Q: The starting design is a nanobody against an HhH-GPD family base excision repair protein from Actinomycetes.

Target sequence: MLLALLRAGISGLTTQEEVHCRDNTYFIDIALPALKIAIEFDGRVKYGNTVEEVHDSVEAQQRRQRRLEVEGWLVIRIRWSDLRHMDEVVAQIRAAIRSRLGR

Starting nanobody: QVQLQESGGGLVQAGGSLRLSCAASERILSEYAIGWYRQAPGKEREFVATILRNGAPNYADSVKGRFTISRDNAKNTVYLQMNSLKPEDTAVYYCAAIELDNDLLVYYWGQGTQVTVSS

Modelled complex:
Amino acid sequence: MLLALLRAGISGLTTQEEVHCRDNTYFIDIALPALKIAIEFDGRVKYGNTVEEVHDSVEAQQRRQRRLEVEGWLVIRIRWSDLRHMDEVVAQIRAAIRSRLGR
Amino acid sequence: QVQLQESGGGLVQAGGSLRLSCAASERILSEYAIGWYRQAPGKEREFVATILRNGAPNYADSVKGRFTISRDNAKNTVYLQMNSLKPEDTAVYYCAAIELDNDLLVYYWGQGTQVTVSS
């Protein structure tokens, strides 16, 4: 995914971007920190973890998103199945960029 | 085109403060996301802070709580207030205006201003 975004002219990306919230630290999968855009790959947690992590992942994802949104991040959630349609993923990210830039 | 000029750099002792300015000619900076970046010798340019068009700031963890980004629309200027400076903050500081041009994310860089923090 990262290489496809770079090929699409989306620069300034970081990986595992650390965000300190009030009582937690979160690591954003792919971030555009200059525009406060968080790109979260949420399909990865669903099938590589323990049963407790699978049960908690939906609540954990929602809590993480709410915390990031309180800090002003625009959160884009990408499922692994969306990677079959990378042109649509790129378009979604560009729409978020346009929203932040006001154009 | 956006032409940016940084100022306010200099030599300061650890624990001290500086305020950097980023000014533009011919463009209204409040219509852009404006970022501050820094580059120490032998290192890659790294993100420091941004102020979005709606005024929302973001900071790198290494400067959060010490640095404050703001803008003065009357002067068409963006500031970076740097407090509690550390030797690790020594770098050339660049401001950038950020836009999307023909689906490409484009950064317009200033020339940079040196900040040196002595121990």

How does it sit on the target?

A: With each chain numbered sequentially, the binder's CDR2 and framework F47 meet the target stretch from P33 to K36. CDR3 reaches both the target helix carrying R94, I97 and R98 and the target loop around G9 and S11. All structures, gains, losses and neutral results here are computed, not measured. Each variant is compared with the template, the best design so far.

Q: What does I98V do in CDR3?

A: Predicted affinity falls. I98 only grazes target A34 and L101, yet with valine, one carbon smaller, the binder has no reliable placement. Such light contacts do not readily explain the loss. I98 stays.

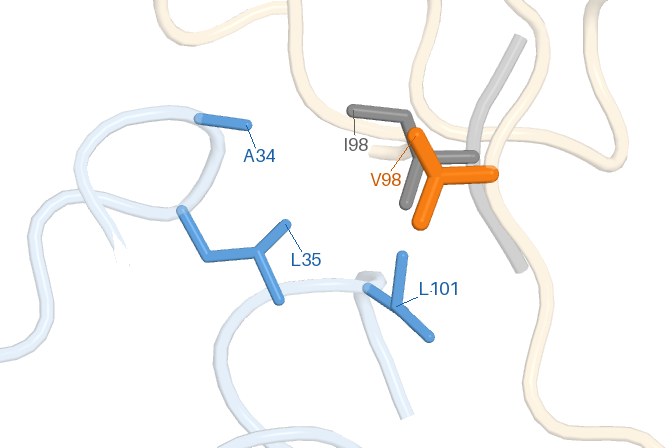
I98V beside target A34, L35 and L101, with the old side chain gray, the new one orange and target residues blue. Only one of the repeated predictions is pictured each time, with dashes for its possible hydrogen bonds; the description keeps to bonds found in a majority of the models.

Q: And L104Y, further along that loop?

A: It is predicted to be tolerated. Leucine brushes target A8 and G9, while tyrosine rests against G9. The closer contact brings no clear benefit, so the template is unchanged.

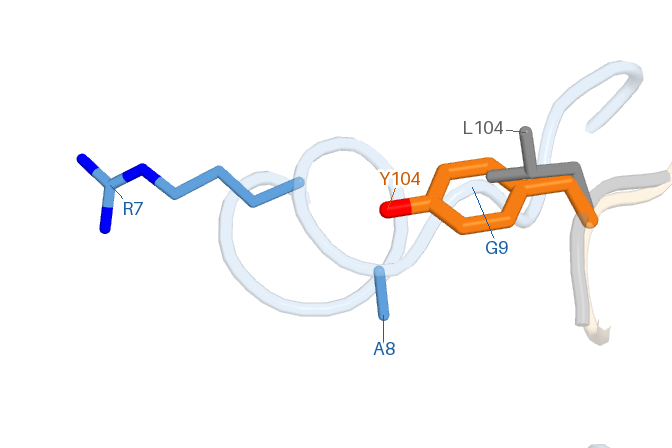
L104Y with target R7, A8 and G9.

Q: What about L100M, also in CDR3?

A: Predicted affinity rises, and this becomes the template. Leucine lies against target I97 and R98; methionine keeps both and adds R94 and L101. Its longer, flexible chain probably follows the helix better, including the nonpolar stems of the arginines. Elsewhere, binder N58 gains a hydrogen bond to the target A34 backbone, and binder L105 and Y107 pick up target I97 and G12, respectively.

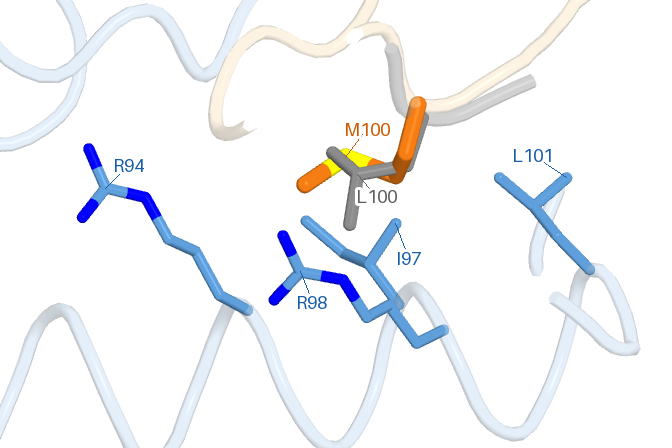
L100M with target R94, I97, R98 and L101.

Q: How does Y107R fare, near the end of CDR3?

A: It is predicted to be severely damaging. Tyrosine hydrogen-bonds to the target S11 backbone and covers S11 and G12, whereas arginine leaves the binding arrangement uncertain. A flexible, charged chain may be a poor substitute for a flat ring against this loop. Y107 is kept.

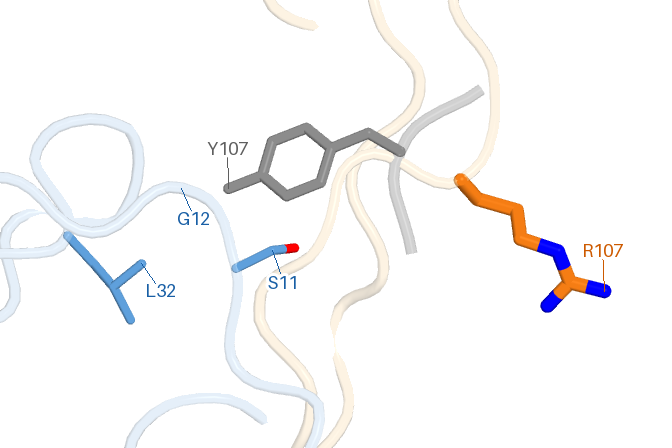
Y107R laid onto the template's pose, near target S11, G12 and L32.

Q: What happens with L52F in CDR2?

A: This edit is predicted to be advantageous and is carried forward. Leucine scarcely reaches target A34, L35 and R100, while phenylalanine settles against L35 and R100, plausibly filling spare room. Binder L105 trades target L32 for L35, and binder T50 loses its packing against target A34.

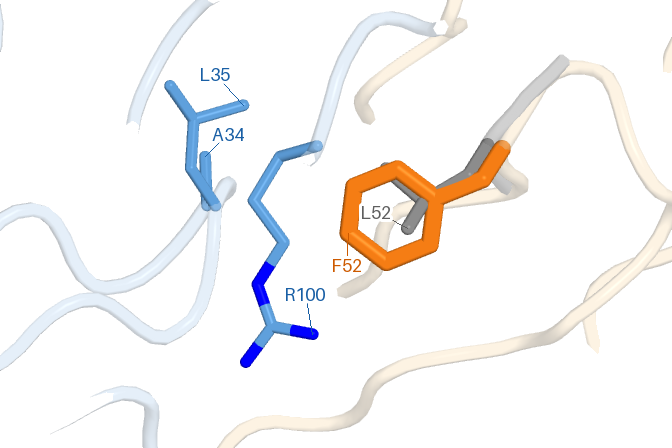
L52F with target A34, L35 and R100.

Q: What if position 107 takes glutamine, Y107Q?

A: Predicted affinity falls sharply, so tyrosine stays. Y107 packs against target S11 and bonds to its backbone; with glutamine, no dependable pose emerges. Glutamine can also donate hydrogen bonds, which suggests that tyrosine's shape and reach matter.

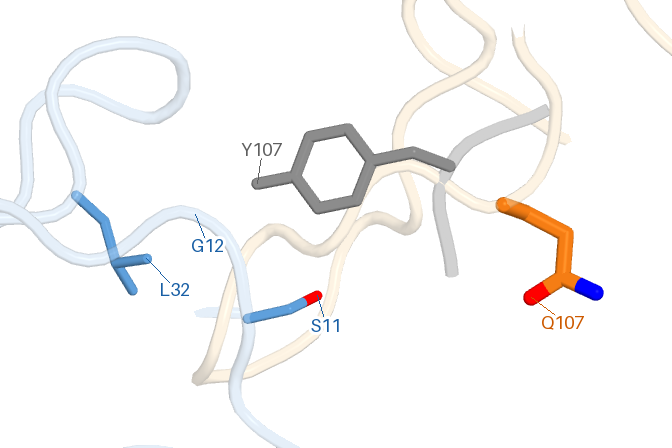
Y107Q laid onto the template's pose, near target S11, G12 and L32.

Q: How about E31R in CDR1 together with F52L?

A: The pair is predicted to be strongly damaging and is dropped. Neither residue at binder position 31 makes a lasting target contact. Leucine at 52 loosens the hold on target L35 and R100, and binder L105 loses L35 too, though binder T50 regains its packing against target A34. Losing the ring probably hurts, but E31R may contribute.

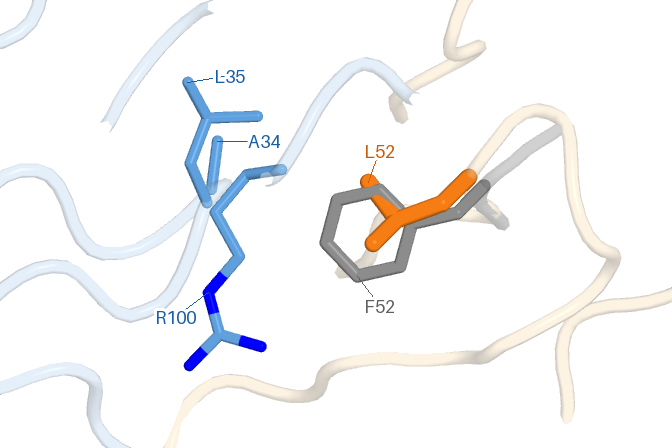
F52L with target A34, L35 and R100.

Q: And N58D in CDR2 combined with M100Y?

A: There is a large fall in predicted affinity, and the template stands. N58 bonds to the backbone of target P33 and A34 and leans on K36, while M100 lies along the target helix. The variant cannot be placed with confidence. Aspartate lacks asparagine's hydrogen-bond donor, and tyrosine may be too bulky here, so either edit could be responsible.

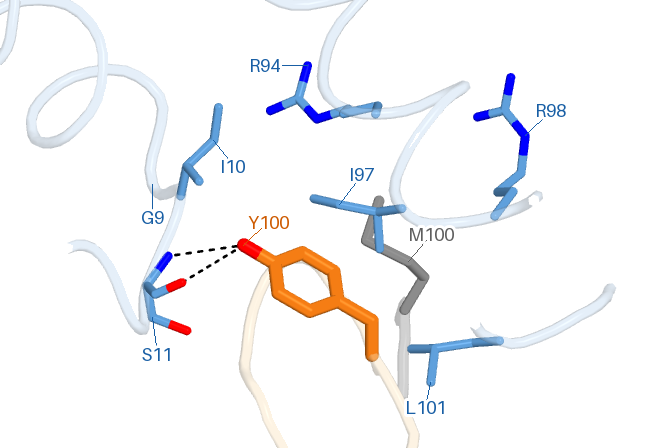
M100Y with target G9 to S11, R94, I97, R98 and L101.

Q: What does T50M do at the start of CDR2?

A: Predicted affinity falls steeply. Threonine's hydrogen bond to the target A34 backbone gives way to simple packing on that residue. Binder L105 also loses target L35, and binder Y107 loses its bond to target S11. The site seems to suit a small hydroxyl-bearing side chain, and T50 remains.

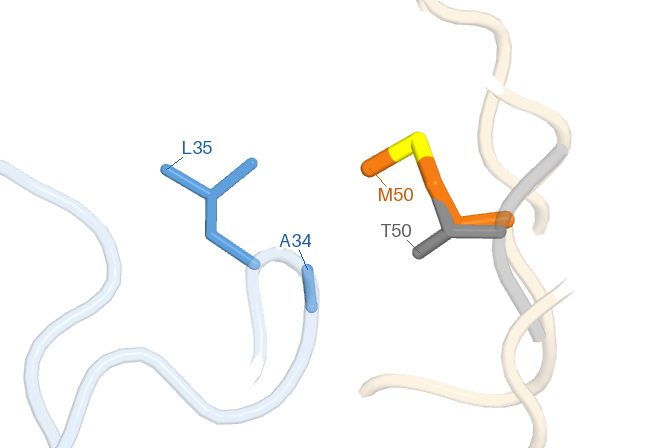
T50M with target A34 and L35.

Q: What comes of F52Y with L104R?

A: Together they are predicted to be advantageous, and both enter the template. Y52 keeps target L35, exchanges target R100 for R103, and adds a hydrogen bond to the target A34 backbone, presumably through its hydroxyl. R104 rests on target G9, which leucine only skimmed. Binder N54 now packs against target R103 and bonds to it backbone to backbone. Binder L105 regains target L32, while binder R53 loses its bond to target G102. Neither edit can be credited alone.

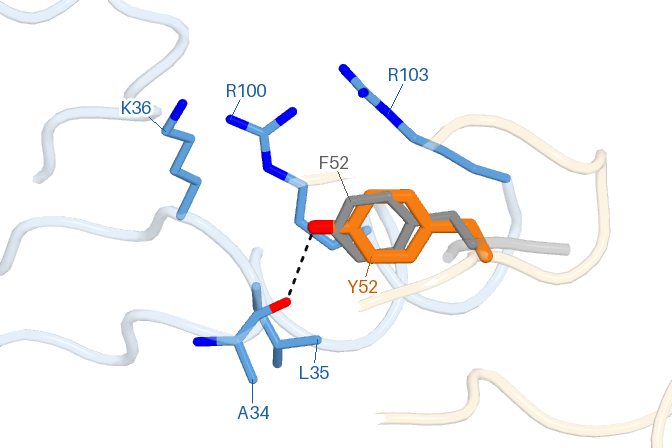
F52Y with target A34, L35, K36, R100 and R103.

Q: How do M100L and D103P fare together in CDR3?

A: They are predicted to be highly damaging, and neither is kept. In the template, M100 spans the target helix, while binder D103 packs against target R94, bonds to it through its own backbone, and forms a salt bridge with target R98. The variant has no trustworthy pose. Leucine reverses an earlier gain, and proline removes both the charge and the backbone NH, so both may cost something.

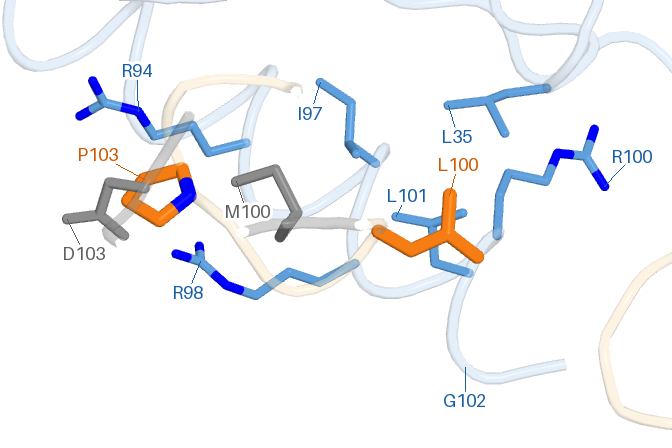
M100L and D103P laid onto the template's pose, near target R94, I97, R98 and L101.

Q: What about M100D alone?

A: Predicted affinity falls a long way, so M100 stays. Aspartate forms a salt bridge with target R94 but gives up methionine's packing on R94, I97, R98 and L101. Binder N102 gains a backbone bond to target R94, yet binder D103 loses its contacts with both arginines. Despite the helix's positive charge, this position appears to need nonpolar coverage.

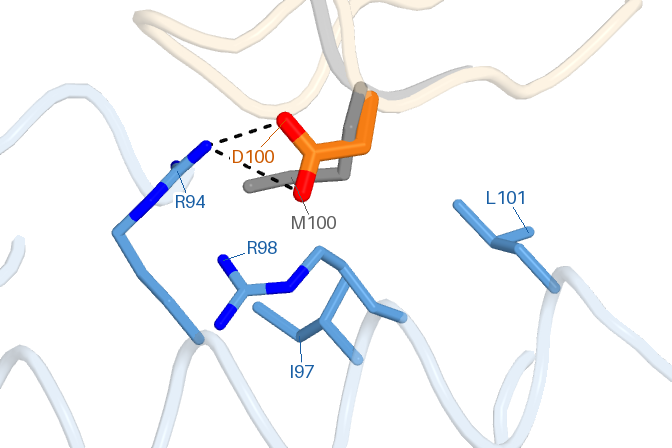
M100D with target R94, I97, R98 and L101.

Q: And N54D in CDR2 with L105P in CDR3?

A: This variant is predicted to be severely damaging and is set aside. D54 keeps asparagine's contacts with target R103 and adds a salt bridge. L105 uses its backbone to bond with target G9 and S11, and its side chain to meet target L32, L35 and I97. Proline loses those bonds and touches only target I10 and I97. Binder R104 also ends up near the like-charged target R94. Proline is the likelier cause, though the edits are not separated.

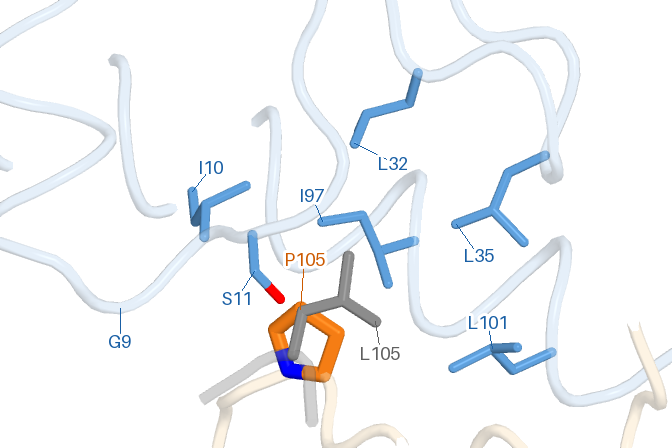
L105P with target G9, I10, S11, L32, L35 and I97.

Q: What if N54D is paired with D103P?

A: Predicted affinity falls heavily, leaving the template as it is. With no reliable pose, neither binder N54's hold on target R103 nor binder D103's on target R94 and R98 can be traced in the variant. D103P is suspect for the same chemical reasons as before, but neither edit appears alone.

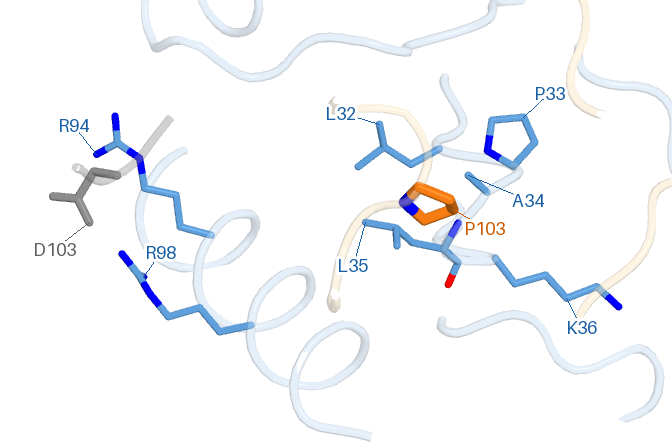
D103P laid onto the template's pose, with target L32 to K36, R94 and R98.

Q: What does R104S change?

A: Predicted affinity holds about level, and the template keeps arginine. Serine sits on target G9 as arginine does. Binder R53 gains a bond to the target L101 backbone, while binder Y107 loses its packing on target S11. Arginine's charge and length seem dispensable, hinting that F52Y mattered more in their shared gain.

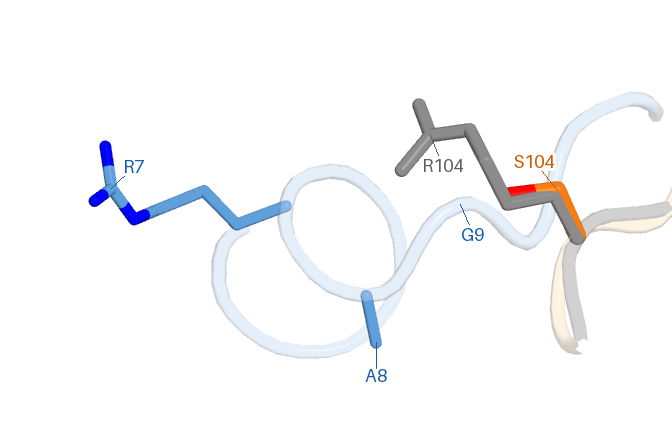
R104S with target R7, A8 and G9.

Q: And N54S?

A: It is predicted to be tolerated, without displacing the template. Serine keeps the backbone bond to target R103 but loses the packing there, and binder L105 loses target L35. A bond between backbones plausibly depends little on the side chain.

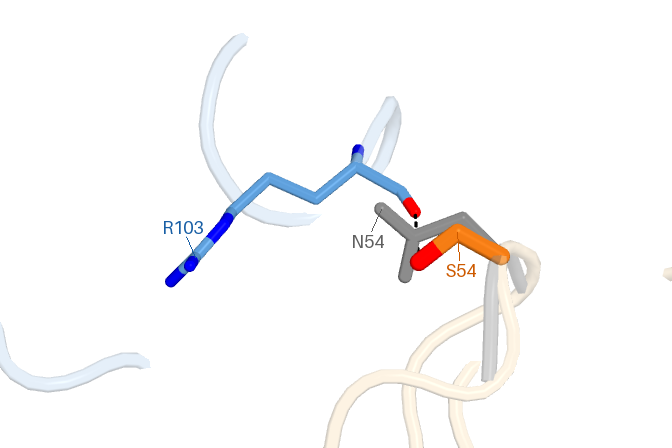
N54S with target R103.

Q: Which design is best overall?

A: The one carrying L52Y, L100M and L104R relative to the start. Its predicted affinity is far higher, and its interface is modelled with confidence.

Final nanobody: QVQLQESGGGLVQAGGSLRLSCAASERILSEYAIGWYRQAPGKEREFVATIYRNGAPNYADSVKGRFTISRDNAKNTVYLQMNSLKPEDTAVYYCAAIEMDNDRLVYYWGQGTQVTVSS

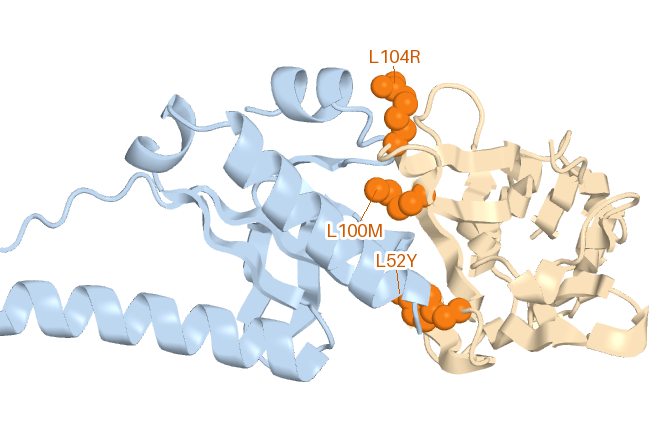
The final complex, with the target pale blue, the binder pale orange and side chains that differ from the start as orange spheres.

Q: What does this target want from a binder?

A: The predictions favor nonpolar packing combined with hydrogen bonds to exposed target backbone. Against the target helix, they prefer flexible methionine at binder position 100 over leucine or aspartate, with isoleucine at 98 and acidic D103 nearby. Around target A34 and L35, they favor an aromatic ring at binder position 52, tyrosine in the best design, alongside the small donors T50 and N58. Along the target loop from G9 to G12, they favor binder Y107 and the backbone bonds of L105. Binder position 104 accepts varied side chains, and 54 accepts serine.

They disfavor methionine at binder position 50, valine at 98, aspartate at 100, and arginine or glutamine at 107. Proline at 103 or 105 also looks risky, though that evidence comes only from paired edits. An added salt bridge is not predicted to make up for lost packing and backbone bonds.